Target, a HAD-superfamily hydrolase (the sequence may be one domain of it): MKGAIFDLDGLLVDTEKTYRDGWLWGFQQYDLAIPKEVVDAWGGKNWKQSFDILVKAAGSPEKVQEVRAKREEYFYQQLHNGGIQLKPYAKEVLTELKKRDLRLGLATTTVTKRATDILAQFDLANYFDTMTFGDEVSENKPSPVPYLTALERTKLVASEAFAVEDSLVGATSASRAGMGVVLIPDTSFERNYTAEEKEKLNLLAEGNDLRTVIEMLDKKTTK

Starting design, a 64-residue minibinder: SSAFFQLMELFLDFFMGKDFIKDKFDYEKLKKMSDDELYEFFKDYFEKEGISFDDLLGYFLRHF

This is the structural model for those sequences.
């Protein structure tokens, strides 16, 4: 392996909870009620129901955008007041990969401004040789475009690089780009995947935290 | 509904880029569909591409 391309949200930082809570906070700012069932469903199931209820509660796409703007305001409050944390072993793993002379890229659906603000808050930017943001690409995950763009920018060949992802959508994106994938599900927001779904991925390893990356590499180097 | 259709446009713009719905499909035909017809249309479209439409809705709601 000559390099790795990392996701951001739900993998390196625990932002997924903040995005969910930001919707709830945003609806409260407009005196809009979201049923408890919507809140409970945002843990990885019944997303159609959640979509339908969000549409009904907002009443218009313009109101959805207004609530989304409040979600962004909530996000920055949490970013600056300690409501967002690094995922366990994030810096240790990135440091170890740099020590092993791997080229590192970032591929995130998060737009440039938010992603760079997250990276700055946690001093993560210096680990990455390149970054690819959601507003820089014509198609988002599960399209291979984000990972193909990141491979090109990082000067990596797909067969000599692996992706690290927390979601089936992101893992599918990387697999479609021809990359092997280390899957570390954010179990707060990702459902259990079937064996059939996992078999469609170029899965190199699956684990509970970012140390899975190093464990995978150590198994490949015991020749 | 008009609200559902417009949010489905935002969904498609998020994943596939601006104006994908107009470039790929018969836009006027889609505008005449009910909410359930639109849902089933895009569910069929995306699941032929090998990804759960419910997973895409969840990803959209979290990341858009």
């Amino acid at each position: 392996m000559k390099g790795a391309i990392f996701d951001l949200d739900g993998l390196l930082v625990d932002t997924e909870k903040t995005y969910r809570d930001g919707w709830l906070w945003g609806f409260q700012q407009y005196d809009l009620a979201i049923p408890k069932e919507v809140v409970d469903a945002w843990g990885g199931k019944n997303w159609k129901q959640s979509f339908d209820i969000l549409v009904k509660a907002a009443g218009s796409p313009e109101k959805v955008q207004e609530v989304r703007a409040k979600r962004e305001e909530y996000f920055y409050q949490q970013l600056h007041n300690g409501g967002i944390q690094l995922k366990p072993y994030a810096k240790e793993v990135l440091t170890e990969l740099k020590k092993r002379d791997l080229r590192l890229g970032l591929a995130t659906t998060t737009v440039t401004k938010r992603a760079t603000d997250i990276l700055a808050q946690f001093d993560l930017a210096n680990y990455f040789d390149t970054m690819t943001f959601g507003d820089e690409v014509s198609e988002n995950k599960p399209s291979p475009v984000p990972y193909l763009t990141a491979l090109e920018r990082t000067k990596l060949v797909a067969s000599e690089a692996f992706a690290v992802e927390d979601s089936l959508v992101g893992a599918t994106s990387a697999s479609r780009a021809g990359m092997g994938v280390v899957l570390i599900p954010d179990t707060s927001f990702e459902r259990n995947y079937t064996a059939e779904e996992k078999e469609k991925l170029n899965l190199l390893a699956e684990g509970n935290d970012l140390r899975t990356v190093i464990e995978m590499l150590d198994k490949k180097t015991t020749k | 509904s008009s609200a559902f259709f417009q949010l489905m446009e935002l969904f498609l713009d998020f994943f596939m880029g601006k104006d994908f719905i107009k470039d790929k499909f018969d836009y006027e035909k889609l505008k005449k569909m009910s909410d359930d017809e639109l849902y089933e249309f895009f569910k069929d479209y995306f699941e032929k591409e090998g990804i759960s439409f419910d997973d895409l809705l969840g990803y959209f709601l979290r990341h858009f």

Every structure and every binding outcome described here was computed by a model; none was measured.

## Trial 1: S52N/L61N

Two mutations were made together. S52, in the loop before the binder's helix 5, only grazed the target's R191. L61, on helix 5, lay against W47, S50 and F51 on one target helix, while its backbone hydrogen-bonded to the target's W23 and R71. The pair is predicted to be damaging, so the starting design remained the working design. N61 kept both backbone hydrogen bonds, but its side chain now touched the target's W42 instead of the W47, S50 and F51 surface. N52 still made only slight contact, with R191 and E197. The likely reason is polarity, an amide being a poor substitute for leucine beside W47 and F51, though the trial cannot separate the two mutations.

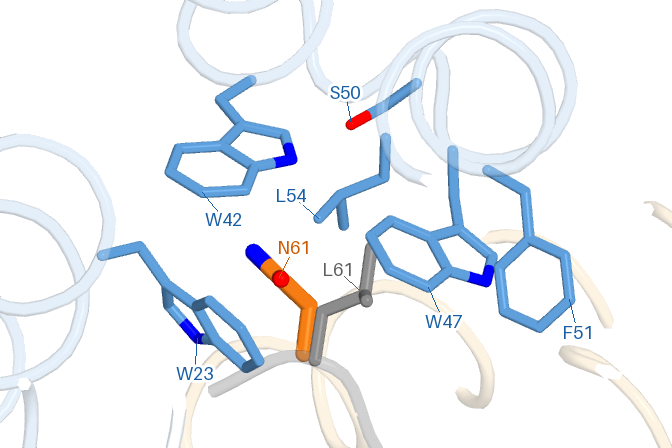
Close-up of L61N with the target's W23, W42, W47, S50, F51 and L54; the old side chain is gray, the new one orange and the target blue. Only one of the repeated predictions is pictured each time, with dashes for its possible hydrogen bonds; only those that persist from model to model count as bonds in the text.

## Trial 2: M16L

M16, near the end of the binder's helix 1, made only slight contact with S138 and E139 in a target loop. The mutation to leucine is predicted to be advantageous, and M16L was carried into the working design. L16 still sat at the edge of the interface, but its light contacts now extended to the target's N140 and P142. A little more hydrophobic contact with P142 may have helped. Contacts elsewhere also shifted, with the binder's F11 now resting on the target's F51 and L54.

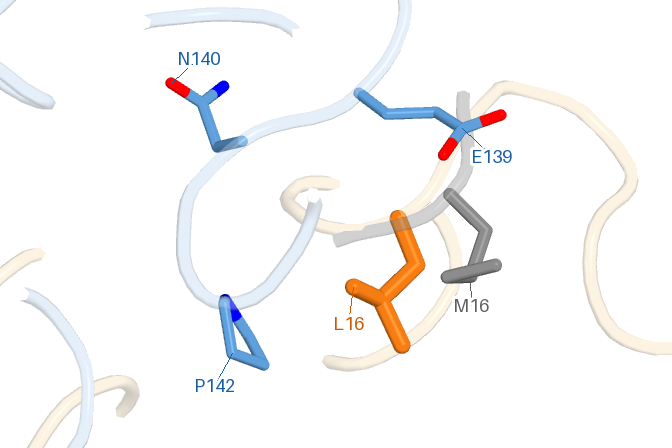
Close-up of M16L with the target's E139, N140 and P142.

## Trial 3: D54A/F64Y

D54, on the binder's helix 5, lay against the target's W47. F64, the binder's last residue, covered W23, V64, Q65 and R68 of the target, and its backbone hydrogen-bonded to R68 and R71. With both mutations in place, predicted binding was weaker, and the working design stayed as it was. Y64 kept the backbone hydrogen bonds and gained one to the target's Q65, but lost its contact with the target's V64. A54 still touched W47, and now G44 as well. Aspartate's lost charge and the tyrosine's added hydroxyl are both possible causes, and nothing here tells them apart.

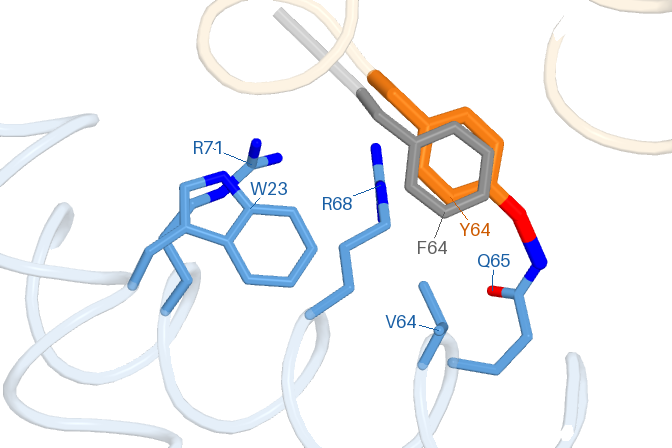
Close-up of F64Y with the target's W23, V64, Q65, R68 and R71.

## Trial 4: F11N/H63Y

F11, on helix 1 of the binder, rested on the target's F51 and L54. H63, on helix 5, touched D9 and E16 of the target and hydrogen-bonded to E16. The double mutant is much less likely to bind, by the model, and it was not carried forward. N11 retained only a slight contact with F51 and none with L54. Y63 kept the hydrogen bond to E16 and the contact with D9, and reached T109. The contacts point to F11N as the more probable cause, since it put a small polar group where an aromatic ring had met hydrophobic residues, but this trial alone does not prove it.

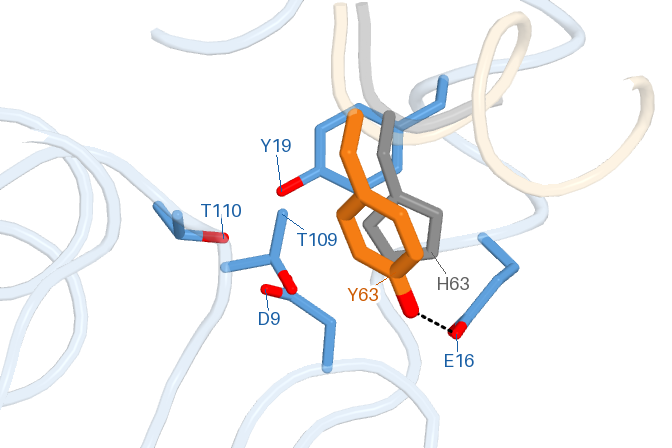
Close-up of H63Y with the target's D9, E16, Y19, T109 and T110.

## Trial 5: F64L

F64 was mutated alone this time, from the same contacts as in trial 3: W23, V64, Q65 and R68 of the target, plus backbone hydrogen bonds to R68 and R71. Leucine is predicted to be damaging here, and the working design kept its phenylalanine. L64 still touched the target's W23 and R68, but lost V64, Q65 and the backbone hydrogen bond to R71. Leucine is smaller than phenylalanine and has no ring, which probably left this patch less well covered.

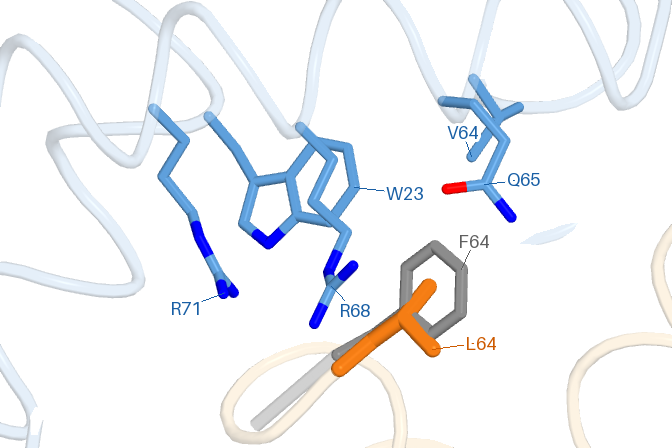
Close-up of F64L with the target's W23, V64, Q65, R68 and R71.

## Trial 6: L16V

This mutation returned to position 16, where the leucine gained in trial 2 lightly touched the target's S138, E139, N140 and P142. Valine in its place made predicted binding weaker, so L16 stayed. V16 kept slight contacts with S138 and E139 but no longer met N140 or P142. Valine's shorter side chain is the likely explanation.

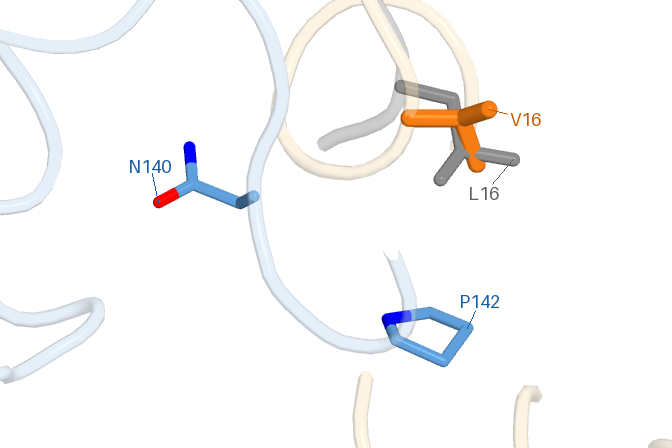
Close-up of L16V with the target's N140 and P142.

## Trial 7: E49K

E49, on the binder's helix 4, met the target through a backbone hydrogen bond to R176. The change to lysine reversed the side chain's charge. By the model, the mutant is less likely to bind, and the working design was unchanged. K49 kept the backbone hydrogen bond, so the loss must lie elsewhere. A positive lysine near the positive R176 is a plausible cause. Several helix 1 contacts also disappeared, including those of L7 and L10 with the target's P61, and the mutation does not obviously account for that.

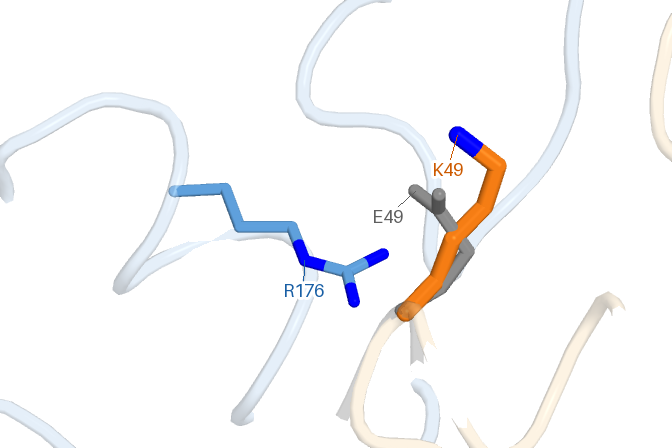
Close-up of E49K with the target's R176.

## Trial 8: L57H

L57, on helix 5 of the binder, made only slight contact with the target's W47 in the working design. Histidine there is predicted to be damaging, and the mutation was dropped. On paper H57 did more than the leucine: it lay against W47 and hydrogen-bonded to the backbone of the target's W42. The new contacts therefore do not explain the result. At a distance from the mutation, F4 lost its contact with the target's V55, and L7 and L10 lost theirs with P61.

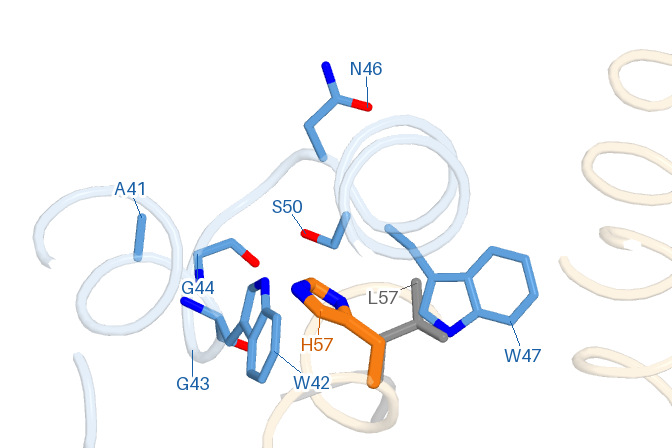
Close-up of L57H with the target's A41, W42, G43, G44, N46, W47 and S50.

## Trial 9: L7I/M8L

These neighbors sit on helix 1 of the binder. L7 touched F51, V55, S60, P61 and V64 of the target, and M8 touched F51. Together, the two mutations are predicted to be advantageous, and both entered the working design. I7 and L8 met exactly the target residues their predecessors had. Both positions stayed hydrophobic, but the listed contacts do not show where the gain came from, nor which mutation supplied it.

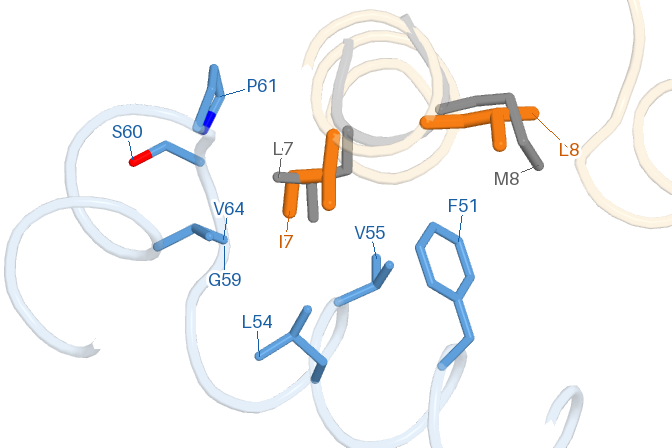
Close-up of L7I/M8L with the target's F51, L54, V55, G59, S60, P61 and V64.

## Trial 10: L10M/F14R

L10, one turn along helix 1 from the new I7, rested on P61 and V64 of the target. F14, further along the same helix, only grazed N140. The model put the double mutant level with the working design, which was left alone. M10 kept both contacts and added the target's Q65. R14 came near R68, a residue of the same positive charge. Methionine is hydrophobic like leucine, which may be why the change at position 10 cost nothing.

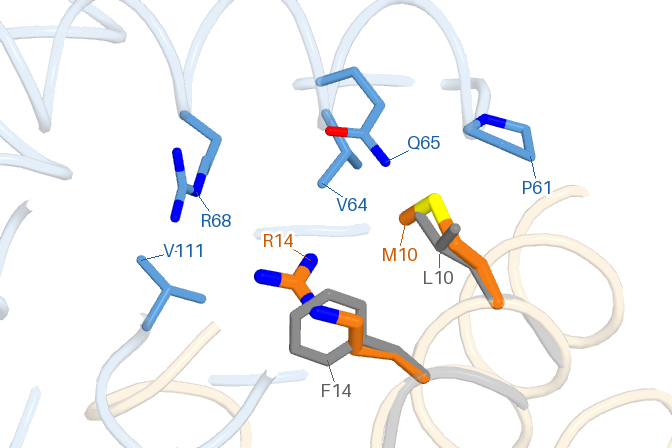
Close-up of L10M/F14R with the target's P61, V64, Q65, R68 and V111.

## Trial 11: H63Y

The helix 5 mutation from trial 4 was now made by itself. H63 touched the target's D9 and T109 and hydrogen-bonded to E16. Tyrosine is predicted to be tolerated, with no clear gain or loss, and H63 stayed in place. Y63 kept the hydrogen bond to E16 and covered D9, E16, Y19 and T109. Its harmlessness here suggests that F11N caused most of the large loss in trial 4, although the working design had changed in between.

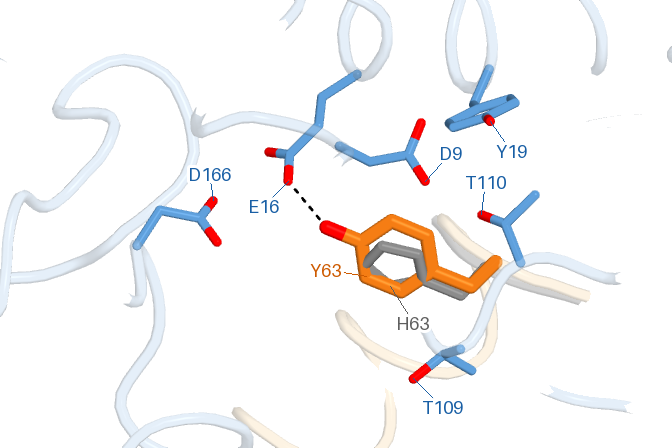
Close-up of H63Y with the target's D9, E16, Y19, T109, T110 and D166.

## Trial 12: L10M

L10 was mutated alone, again from its place against the target's P61 and V64. Predicted binding was neither stronger nor weaker to any clear degree, and the leucine remained. M10 held both contacts and again reached Q65. One hydrophobic side chain had replaced another, and the extra contact brought no visible benefit.

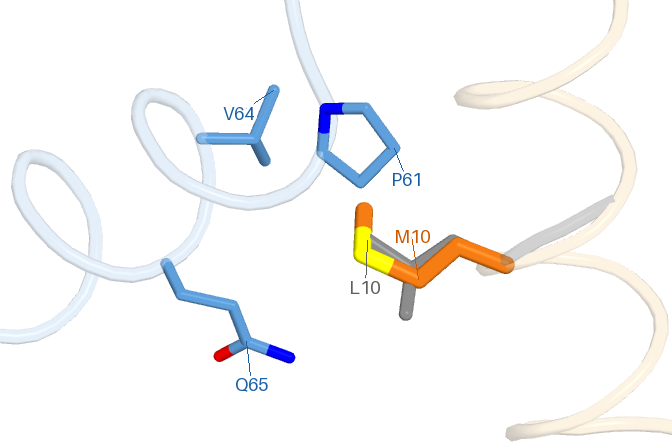
Close-up of L10M with the target's P61, V64 and Q65.

## Trial 13: S52W

S52, in the loop before helix 5, only brushed the target's R191. The much larger tryptophan left the design about as likely to bind, by the model, and was not adopted. W52 also made no more than slight contact with R191. A side chain this far out at the edge probably has little to gain or lose.

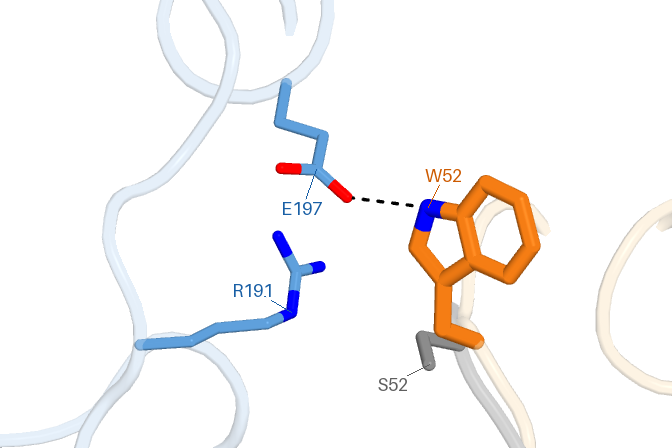
Close-up of S52W with the target's R191 and E197.

## Trial 14: F4M

F4, near the start of helix 1, lay on F51 and V55 of the target. Methionine is predicted to be tolerated there, with binding about level, and the working design kept F4. M4 met the same two residues. It is flexible and hydrophobic, which seems to be enough at this position.

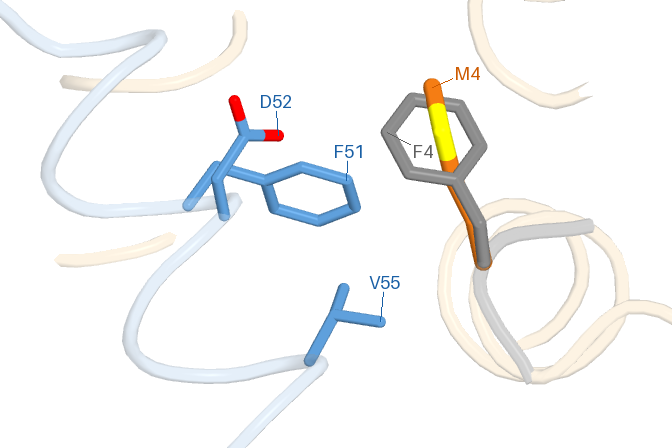
Close-up of F4M with the target's F51, D52 and V55.

## Trial 15: Q6E/L10M

Q6, on helix 1, touched the target's P61, as did L10, which also met V64. The pair of mutations made no clear difference to predicted binding, and neither was kept. E6 still rested on P61, and M10 once more added Q65. P61 carries no charge, so glutamate's negative charge had no obvious partner or opponent there.

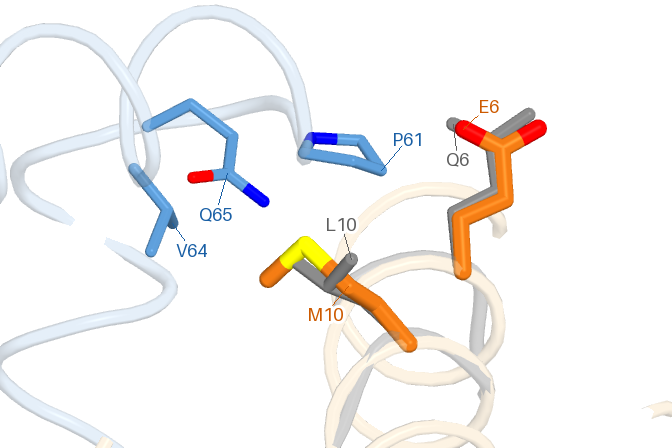
Close-up of L10M/Q6E with the target's P61, V64 and Q65.

## Trial 16: L56Q

L56, on helix 5 of the binder, sat against the target's P142. With glutamine in its place, predicted binding was weaker, and L56 was retained. Q56 still touched P142, so contact alone was not what counted. A polar amide is probably a poorer match for proline than leucine is.

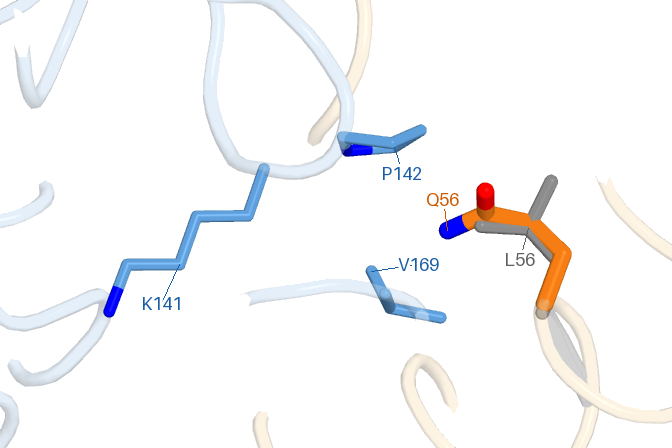
Close-up of L56Q with the target's K141, P142 and V169.

## The final design

The best design overall was the one reached in trial 9, which carries L7I/M8L/M16L and is predicted to bind better than the start: SSAFFQILELFLDFFLGKDFIKDKFDYEKLKKMSDDELYEFFKDYFEKEGISFDDLLGYFLRHF

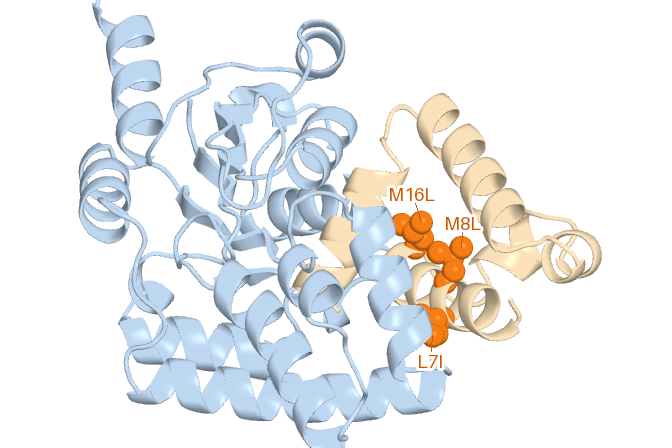
The whole final complex, with the target pale blue, the binder pale orange and the side chains that differ from the start shown as orange spheres.

## What this target wants from a binder

The predictions favor a hydrophobic face on the binder's helix 1, set against the target's F51, L54, V55, P61 and V64. Positions 4, 7, 8, 10 and 11 supply it. Methionine served as well as the original residue at 4 and 10, so the exact shape matters less there. Position 11 appears to need its phenylalanine, since the large loss came with asparagine, though H63Y was present too. At position 16, leucine did better than either methionine or valine.

Helix 5 favors leucine at 56, 57 and 61. Glutamine at 56 and histidine at 57 were each damaging alone, and asparagine at 61 was damaging alongside S52N. At position 64 the predictions favor phenylalanine over leucine, and probably over tyrosine, which was tried only with D54A.

Charge deserves care as well. Lysine at 49, near the target's R176, was unfavorable. In the final model, D55 pairs with the target's R191, and R62 with E16 and E190. Neither was mutated, so keeping them is sensible but untested.

Positions 6, 14, 52 and 63 look more permissive, at least to the glutamate, arginine, tryptophan and tyrosine tried there. What to avoid, above all, is a polar side chain where the binder meets the target's hydrophobic surface, even when the model shows it still making contact.